A leucine on a short helix sits at the heart of this site, flanked by a proline-rich loop, acidic residues and strands that carry a tryptophan. The target is a HybE-family [NiFe] hydrogenase assembly chaperone from Marinobacterium, and the binder is a 117-residue nanobody. All structures and binding effects here come from computation rather than measurement.

Target sequence: MTEQDSAAEILQVYREATARMAGLPMYNPALEPAMFGWQQLDGAQVGILILPWCLNLVWRPDESGLMPPKGESCVLSLASGEYEGIVAYNESVGHYGSASLLSDTRGLQSQADAQSLAAEIAALIFTAPQPSTDKDSAAPDAAAQAENPRRRELFRRMLGASQGK

Starting nanobody: QVQLQESGGGLVEAGGSLRLSCLGSGLLSSFRSVGWFRQAPGKEREFVASIYWGSGSTNYADSVKGRFTISRDNAKNTVYLQMSSLKPEDTAVYYCAGLTRNYRIVWGQGTQVTVSS

The predicted pose of the binder on its target:
Amino acid sequence: MTEQDSAAEILQVYREATARMAGLPMYNPALEPAMFGWQQLDGAQVGILILPWCLNLVWRPDESGLMPPKGESCVLSLASGEYEGIVAYNESVGHYGSASLLSDTRGLQSQADAQSLAAEIAALIFTAPQPSTDKDSAAPDAAAQAENPRRRELFRRMLGASQGK
Amino acid sequence: QVQLQESGGGLVEAGGSLRLSCLGSGLLSSFRSVGWFRQAPGKEREFVASIYWGSGSTNYADSVKGRFTISRDNAKNTVYLQMSSLKPEDTAVYYCAGLTRNYRIVWGQGTQVTVSS
């Protein structure tokens, strides 16, 4: 199965869900299901799923049978750190992981806005945190919990997007 | 890194039982999950059962539900597959598999299970 086929299977699941979600308060009709940055990383394929109601980090292991049952937590380790998500299941896809990146898309005015935000998120999560020249990596205090400065800026933006309604 | 070694395979009559063991050269708890796959001659390898190390939650293929039980023994660093009500269709090489934190799979050597009619 190619990387394009793998993403298409996941997208089809959410295209089918879109009809049921349309008309609900969280639904943003300016958006449509799309996958950004779909790629193979170690033993899983990973990307950012754009939906009218959220942006999620999604990962599909090469072998889904070893995943925990649907509804249990799971972790994806990326260059930027670890992301905790929930195991989802679909008969066509198998078990896969999903972690929330943005839970309210109503501040996004177009698919292009969503794609641009996904690109910014991808640049942060698929890249190792930049070496700090001082505080962020030197001390075991707040620096041990400190994110990459770019990640903190993205988080502020994501909060602003959520508040856009 | 951690190597996996299966044991307990053999010849058994239909309707019989067999228990497979999977032992690691290092702690199996270093895996996110440990499971069993099988491959019959000329067929693709298929999932059989798995156990998630943290919660102890299990998954089974539909073809084995109710007949096979996966379990673990932390003190013995071992995962078991208890197979009951065996059928000729269960004949295969059974592989232990560990899922790493990076979602790569570490495979064992495999152990032959043959179910005669």
């Amino acid at each position: 199965m190619t990387e394009q086929d793998s993403a298409a299977e996941i997208l089809q699941v959410y295209r089918e869900a879109t009809a049921r979600m349309a008309g609900l308060p969280m639904y943003n009709p300016a958006l449509e299901p799309a996958m950004f940055g779909w790629q193979q990383l170690d033993g899983a394929q990973v990307g950012i799923l754009i939906l009218p109601w959220c942006l999620n980090l999604v990962w599909r292991p090469d072998e889904s049978g070893l995943m925990p049952p649907k509804g249990e937590s799971c972790v994806l380790s990326l260059a930027s750190g670890e992301y905790e998500g929930i195991v989802a299941y679909n008969e066509s896809v198998g078990h896969y992981g999903s972690a929330s990146l943005l839970s309210d898309t109503r501040g996004l005015q177009s698919q292009a806005d969503a794609q641009s935000l996904a690109a910014e998120i991808a640049a942060l999560i698929f890249t190792a945190p930049q070496p700090s020249t001082d505080k962020d990596s030197a001390a075991p205090d707040a620096a041990a919990q400190a994110e990459n400065p770019r990640r903190r800026e993205l988080f502020r933006r994501m909060l602003g997007a959520s508040q856009g309604k | 890194q951690v190597q996996l070694q299966e044991s307990g395979g053999g010849l058994v009559e239909a309707g019989g039982s067999l228990r497979l063991s999977c032992l690691g050269s290092g702690l199996l708890s270093s895996f996110r999950s440990v499971g069993w796959f099988r491959q019959a001659p000329g067929k693709e390898r298929e999932f059989v059962a798995s156990i998630y190390w943290g919660s102890g939650s299990t998954n089974y293929a539909d073809s084995v539900k109710g007949r096979f039980t996966i379990s673990r023994d932390n003190a013995k660093n071992t995962v078991y597959l208890q197979m009951s009500s065996l059928k000729p269709e269960d004949t295969a090489v059974y592989y232990c598999a560990g899922l790493t934190r990076n979602y790569r799979i570490v495979w064992g050597q495999g152990t032959q299970v043959t179910v005669s009619s």

Numbering runs sequentially along each chain, not by an antibody scheme. The leucine is target L66, and the starting nanobody surrounds it with S33, F37, S50, L99 and I105. The binder's CDR2 lies along target P68, P69 and E72, while CDR3 reaches target D42 and W59. Every swap is in the nanobody, and each mutant is compared with the parent, the best design up to that point.

## Mutant 1: S55A

Is the target predicted to be bound less tightly after S55A?

Result: Yes, less tightly, as modelled. In CDR2, S55 hydrogen-bonds to target E72. Alanine lacks the hydroxyl and only grazes the glutamate, so losing a donor to that carboxylate is the likely cost. The parent stands.

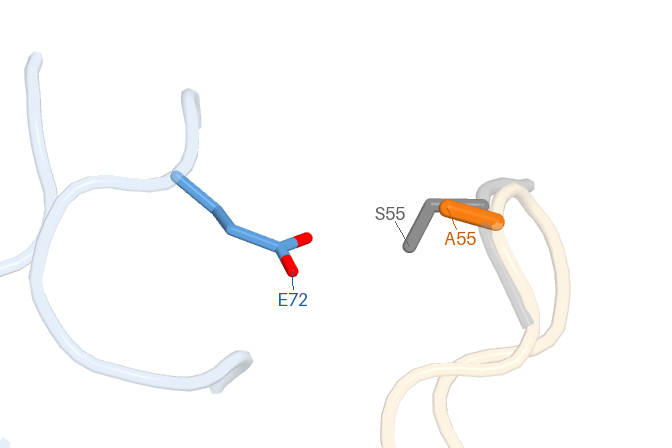
S55A beside target E72, with the old side chain gray, the new one orange and target residues blue. Only one of the repeated predictions is pictured each time, with dashes for its possible hydrogen bonds; the text goes by what most predictions agree on, which may be fewer bonds.

## Mutant 2: S55G, T58D, Y103D

Would the S55G, T58D, Y103D mutant be expected to bind less well than the parent?

Result: Yes, far weaker binding is predicted, and no reliable pose emerges. The parent's Y103, in CDR3, nestles among target G43, A44, W59, P61, M67, V75 and L76, hydrogen-bonding to W59 and the V75 backbone. Aspartate cannot fill that space. S55G also removes the hydroxyl facing target E72, and T58D adds charge to a CDR2 position that brushes target P69. This mutant cannot apportion the blame, and it is dropped.

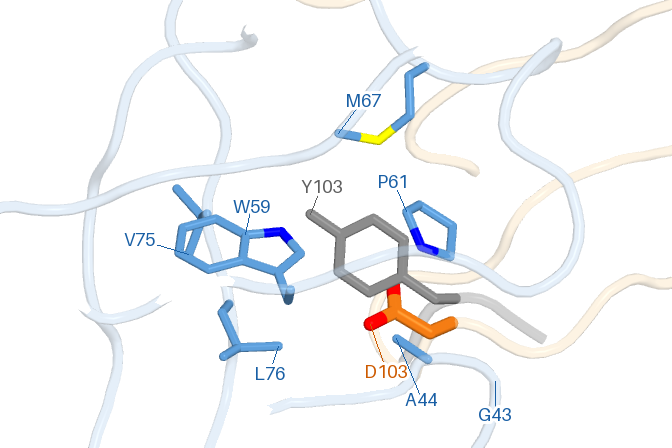
Y103D laid onto the parent's pose, among target G43, A44, W59, P61, M67, V75 and L76.

## Mutant 3: R104Q

Would you keep the R104Q mutant or drop it?

Result: Drop it; predicted binding suffers badly. R104, in CDR3, forms a salt bridge with target D42. Glutamine still touches and hydrogen-bonds to D42, but it is uncharged. Binder N102 also loses its packing on D42 and its backbone hydrogen bond with target G43, suggesting that the charge pair steadies this stretch of CDR3.

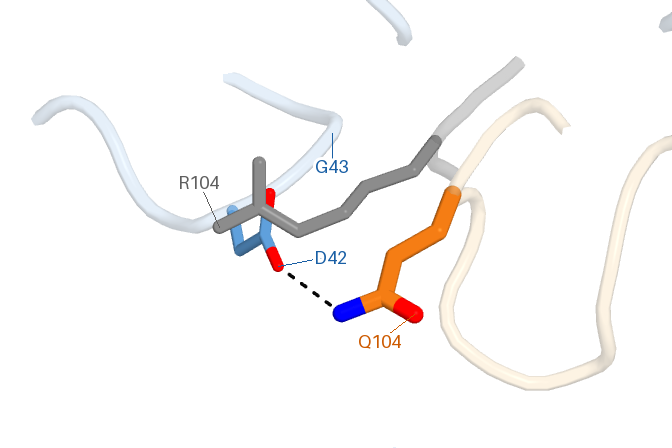
R104Q beside target D42 and G43.

## Mutant 4: G98Y

Is the G98Y mutant worth pursuing for predicted binding?

Result: No, it is expected to bind worse. G98, at the base of CDR3, has no lasting target contact, and tyrosine merely skims target L66. Binder Y52 gains packing on target E72, but binder R32 loses its hydrogen bond to the target V75 backbone, and binder S50 and N102 slip off target L66 and D42, respectively. The bulky ring probably disturbs its neighbours, and the parent stands.

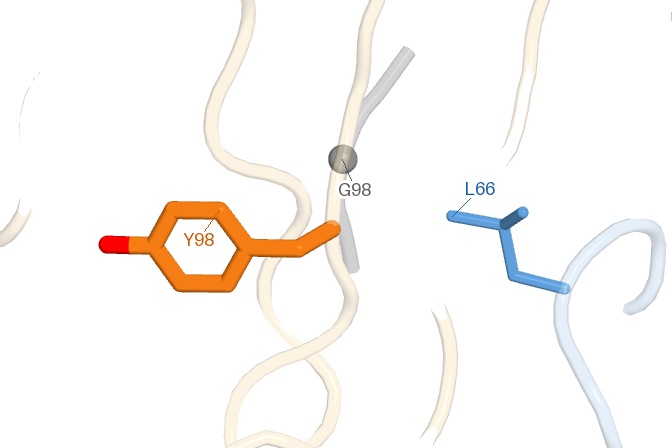
G98Y near target L66.

## Mutant 5: R32Y, Y52M, Y103Q

Is the target predicted to be bound less tightly after R32Y, Y52M and Y103Q?

Result: Yes, much less tightly, as computed. In CDR1, R32Y trades contact with target V75 for packing on target P68. In CDR2, M52 spreads over target M67, P68 and P69, where tyrosine rested on P68 alone. Q103 keeps the bond to the target V75 backbone and still touches W59 and L76, but loses the bond to W59 and the rest of the pocket. Binder S55 also lets go of target E72. The underfilled pocket is a plausible culprit, though no swap is isolated. The parent stands.

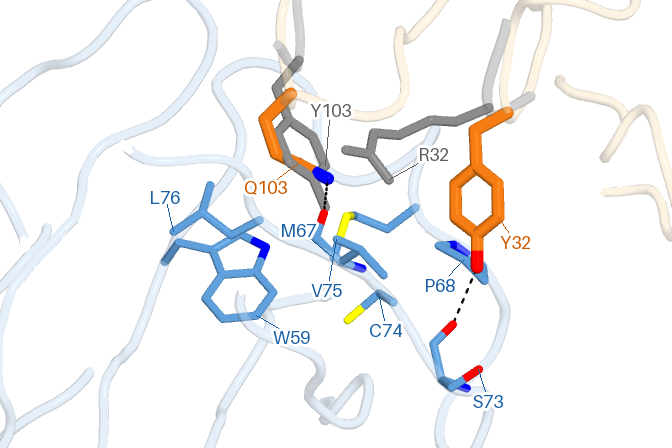
Y103Q and R32Y with target W59, M67, P68, V75 and L76.

## Mutant 6: Y103D

Would the Y103D mutant be expected to bind less well than the parent?

Result: Yes, far weaker binding is expected, with no trustworthy pose. This swap alone is therefore enough to undo the modelled complex. Tyrosine offers both a broad ring and hydrogen bonding to the pocket around target W59. Aspartate is short, and burying its charge among mostly nonpolar residues is probably costly. Y103 stays.

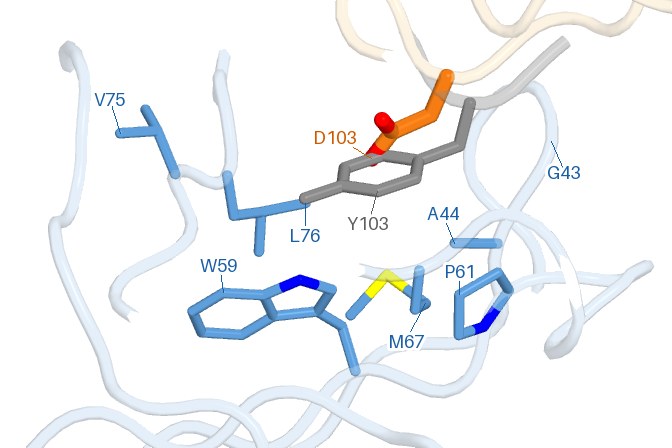
Y103D laid onto the parent's pose, with target W59, P61, M67, V75 and L76 nearby.

## Mutant 7: G35V, S50F, N102D

Would you keep the G35V, S50F, N102D mutant or drop it?

Result: Drop it; predicted binding suffers severely, and the pose is uncertain. G35, in CDR1, just reaches target L66, while S50, in CDR2, rests on L66 and hydrogen-bonds to the target G65 backbone. Larger side chains may crowd this helix. N102D meanwhile puts a negative charge into CDR3 beside target D42. Any of these could contribute.

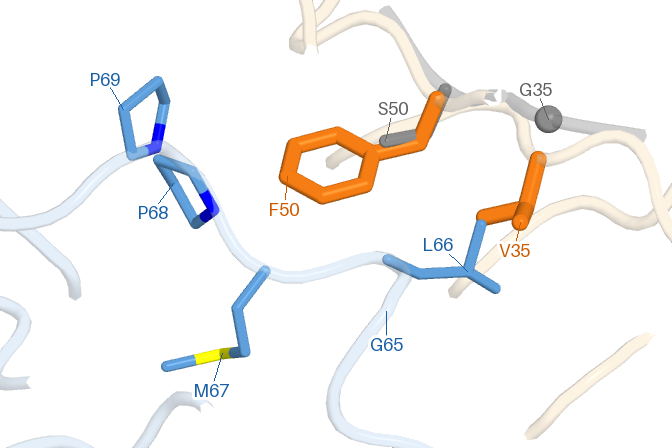
S50F and G35V laid onto the parent's pose, beside target G65, L66 and M67.

## Mutant 8: I105D

Is the I105D mutant worth pursuing for predicted binding?

Result: Not for binding, which is computed to be about unchanged. I105, in CDR3, lies against target E63 and L66. Aspartate keeps the E63 contact, loses L66 and comes close to the like charge of target D62. That this costs so little suggests isoleucine's nonpolar bulk is dispensable. The parent stands.

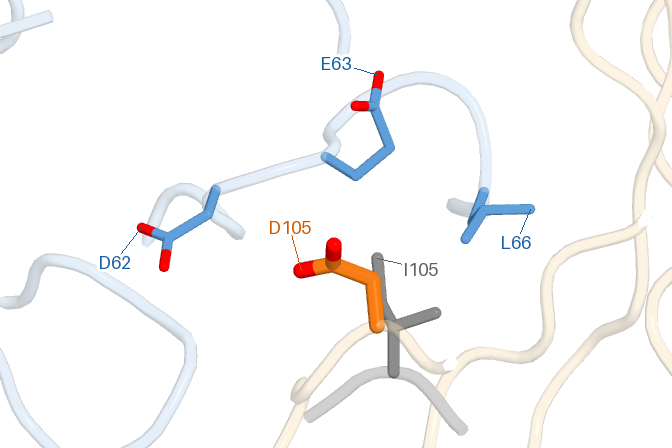
I105D near target D62, E63 and L66.

## Mutant 9: I105T

Is the target predicted to be bound less tightly after I105T?

Result: No, it is predicted to be bound more tightly. Threonine also keeps target E63 and gives up L66. Binder framework residue W107 now settles against E63, while binder R32 loses its packing on target V75. A small polar side chain may suit this acidic edge, with aspartate's charge cancelling the benefit in the previous mutant. I105T joins the parent.

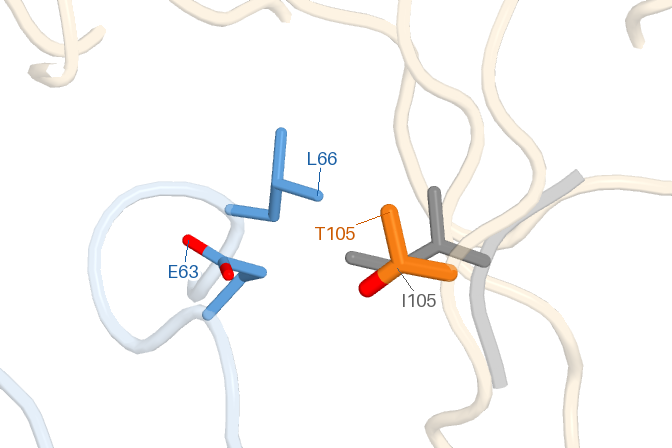
I105T beside target E63 and L66.

## Mutant 10: R32S, Y52W, T105E

Would the R32S, Y52W, T105E mutant be expected to bind less well than the parent?

Result: Yes, much weaker binding is predicted, and no dependable pose is found. Serine may be too short to reach the target V75 backbone as R32 does. Tryptophan enlarges the ring resting on target P68, and glutamate brings negative charge beside target E63. Their separate effects are unknown, and the parent stands.

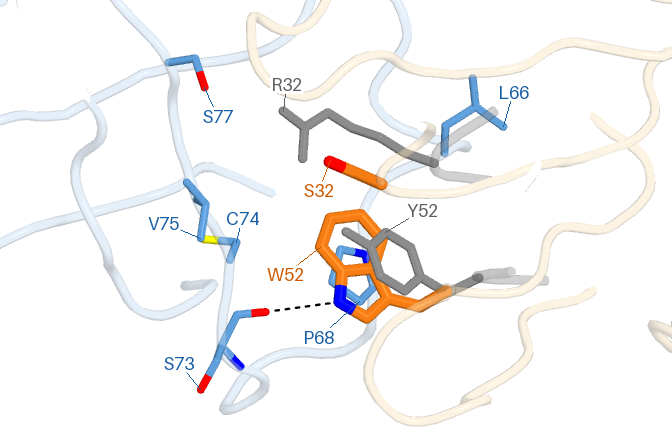
Y52W and R32S with target L66, P68, C74 and V75.

## Mutant 11: F31L

Would you keep the F31L mutant or drop it?

Result: Either way; predicted binding hardly shifts. Neither phenylalanine nor leucine at this CDR1 position makes sustained contact with the target, which probably explains the indifference. The parent keeps F31.

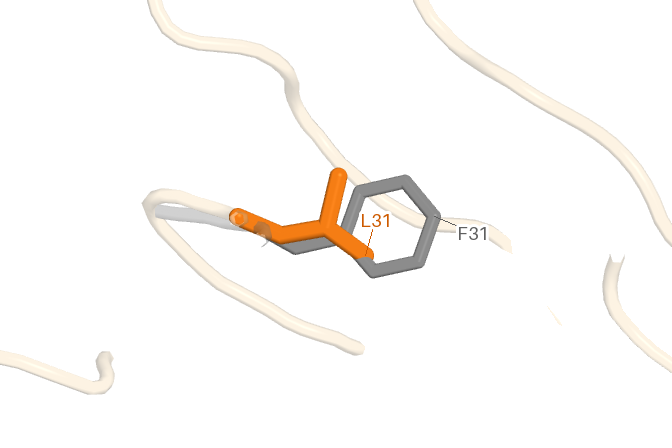
F31L, with no target residue close enough to be drawn.

## Mutant 12: N59S

Is the N59S mutant worth pursuing for predicted binding?

Result: Not for binding; the prediction is essentially unchanged. Binder N59, in CDR2, hydrogen-bonds to the target M67 backbone and leans on target P69. The shorter serine loses that bond and only brushes P69. The contacts do not explain why this is tolerated. The parent keeps N59.

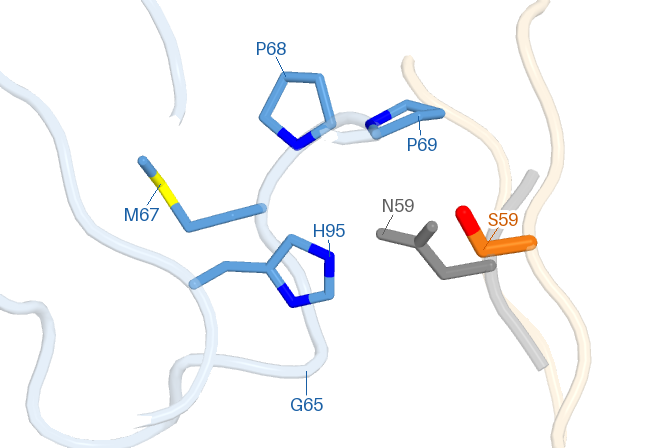
N59S near target G65, M67, P68 and P69.

## Mutant 13: Y52Q

Is the target predicted to be bound less tightly after Y52Q?

Result: No, more tightly, as modelled. Tyrosine only rests on target P68. Glutamine retains that contact and adds hydrogen bonds to the backbone of target L66 and M67. Binder N59 gains a bond to the target G65 backbone, and binder N102 gains one to target D42. A flexible amide seems to satisfy exposed backbone groups that the ring leaves unpaired. Y52Q is carried forward.

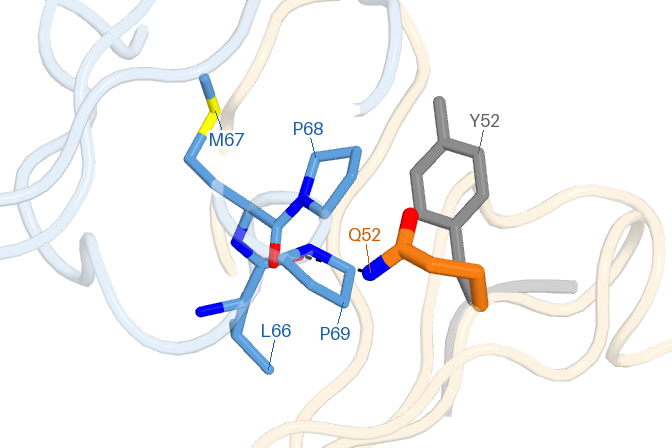
Y52Q beside target L66, M67, P68 and P69.

## Mutant 14: F31L, S57G, N102K

Would the F31L, S57G, N102K mutant be expected to bind less well than the parent?

Result: No; better binding is expected. L31 remains out of contact. In CDR2, S57G gives up packing on target P69 and a hydrogen bond to target E72, while binder S55 picks up a bond to E72. K102 loses asparagine's hydrogen bond to target D42 but still lies against it and keeps the backbone bond with target G43. Positive charge may help near D42, although no salt bridge from K102 appears and the gain cannot be assigned to one swap. All three enter the parent.

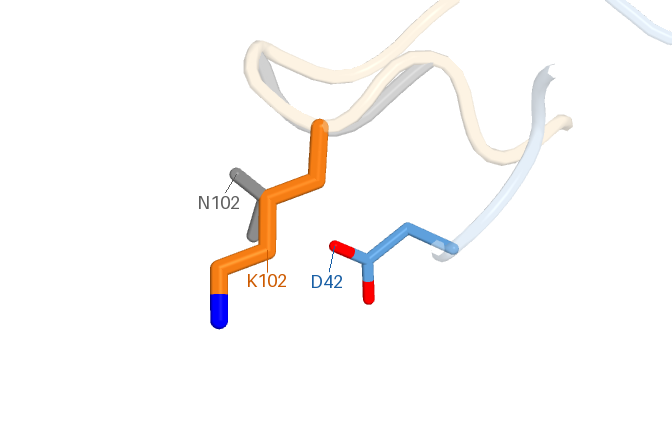
N102K beside target D42.

## Mutant 15: S33F, K102A, R104H

Would you keep the S33F, K102A, R104H mutant or drop it?

Result: Drop it; predicted binding falls steeply, leaving no credible pose. S33F replaces a CDR1 hydroxyl bonded to the target L66 backbone with a large ring. K102A and R104H strip positive charge from beside target D42, since histidine is mostly neutral and a poor stand-in for arginine's salt bridge. Both crowding and lost attraction are plausible causes.

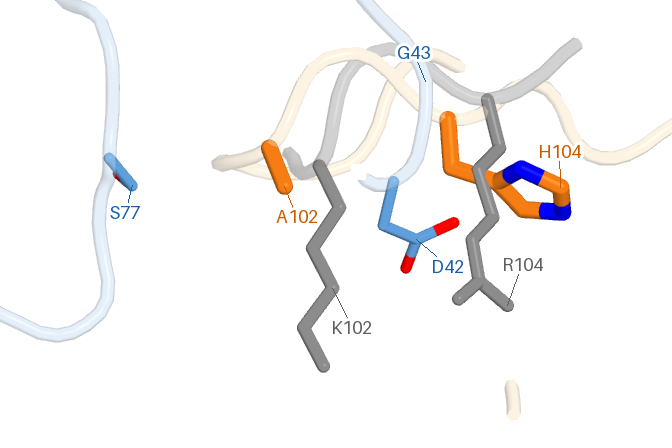
K102A and R104H near target D42, G43 and S77.

## Mutant 16: S33T

Is the S33T mutant worth pursuing for predicted binding?

Result: No, it is expected to bind far worse. Threonine keeps serine's hydrogen bond to the target L66 backbone and even adds packing on L66. However, binder Q52 and N59 lose their bonds to the backbone of target M67 and G65, respectively, and binder K102 comes off target D42. The extra methyl group apparently pushes a snug interface out of alignment. S33 stays.

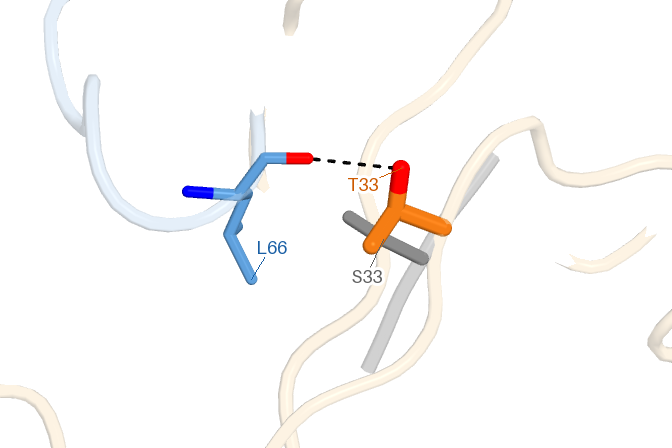
S33T beside target L66.

## Mutant 17: S33Q, S50G, A97P

Is the target predicted to be bound less tightly after S33Q, S50G and A97P?

Result: Yes, far less tightly, as computed, and the pose cannot be trusted. S33Q lengthens the side chain facing the target L66 backbone, and S50G removes the one that meets target G65 and L66. A97 scarcely reaches target L66, but proline could distort the base of CDR3. The individual effects cannot be separated, and the parent stands.

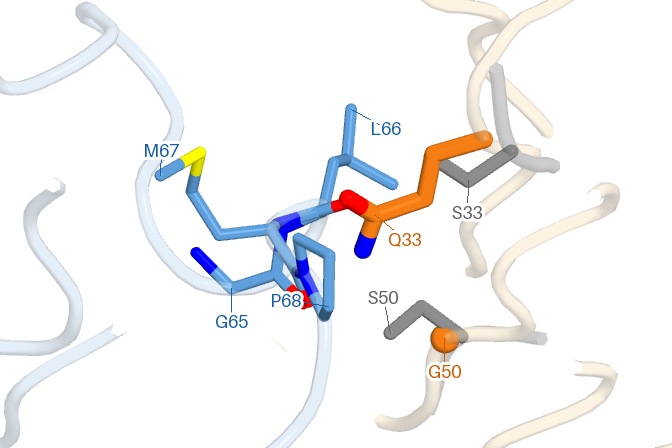
S50G and S33Q laid onto the parent's pose, beside target G65, L66, M67 and P68.

## The best design

Mutant 14 is the best overall, carrying F31L, Y52Q, S57G, N102K and I105T. It is predicted to bind far better than the starting nanobody, and its interface is modelled with confidence.

Final nanobody: QVQLQESGGGLVEAGGSLRLSCLGSGLLSSLRSVGWFRQAPGKEREFVASIQWGSGGTNYADSVKGRFTISRDNAKNTVYLQMSSLKPEDTAVYYCAGLTRKYRTVWGQGTQVTVSS

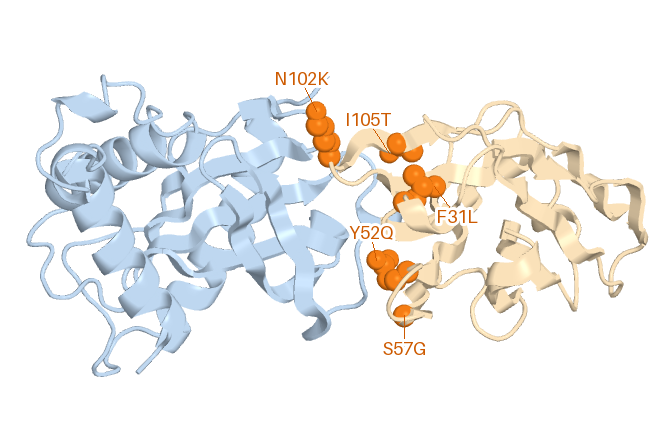
The final complex, with the target pale blue, the binder pale orange and the side chains that differ from the start as orange spheres.

## What this target wants

The predictions favor tyrosine at binder position 103, filling and hydrogen-bonding within the pocket around target W59, and arginine at 104, paired with target D42. Lysine fits at 102, although its own contribution is untested.

Along target G65 to P69, they favor polar side chains that reach the backbone: serine at binder positions 33 and 50, and glutamine at 52. Binder F37, F47 and L99 supply nonpolar packing around the target's helix, and R32 bonds to the target V75 backbone, though none is tested alone. A hydroxyl at binder position 55 suits target E72, and a small, neutral threonine at 105 suits the edge by target E63. Binder positions 31 and 59 tolerate the swaps tried.

The predictions disfavor aspartate in the tyrosine pocket, loss of the positive charge at binder position 104, and added bulk near target L66, whether a ring at binder position 98 or just a methyl group at 33.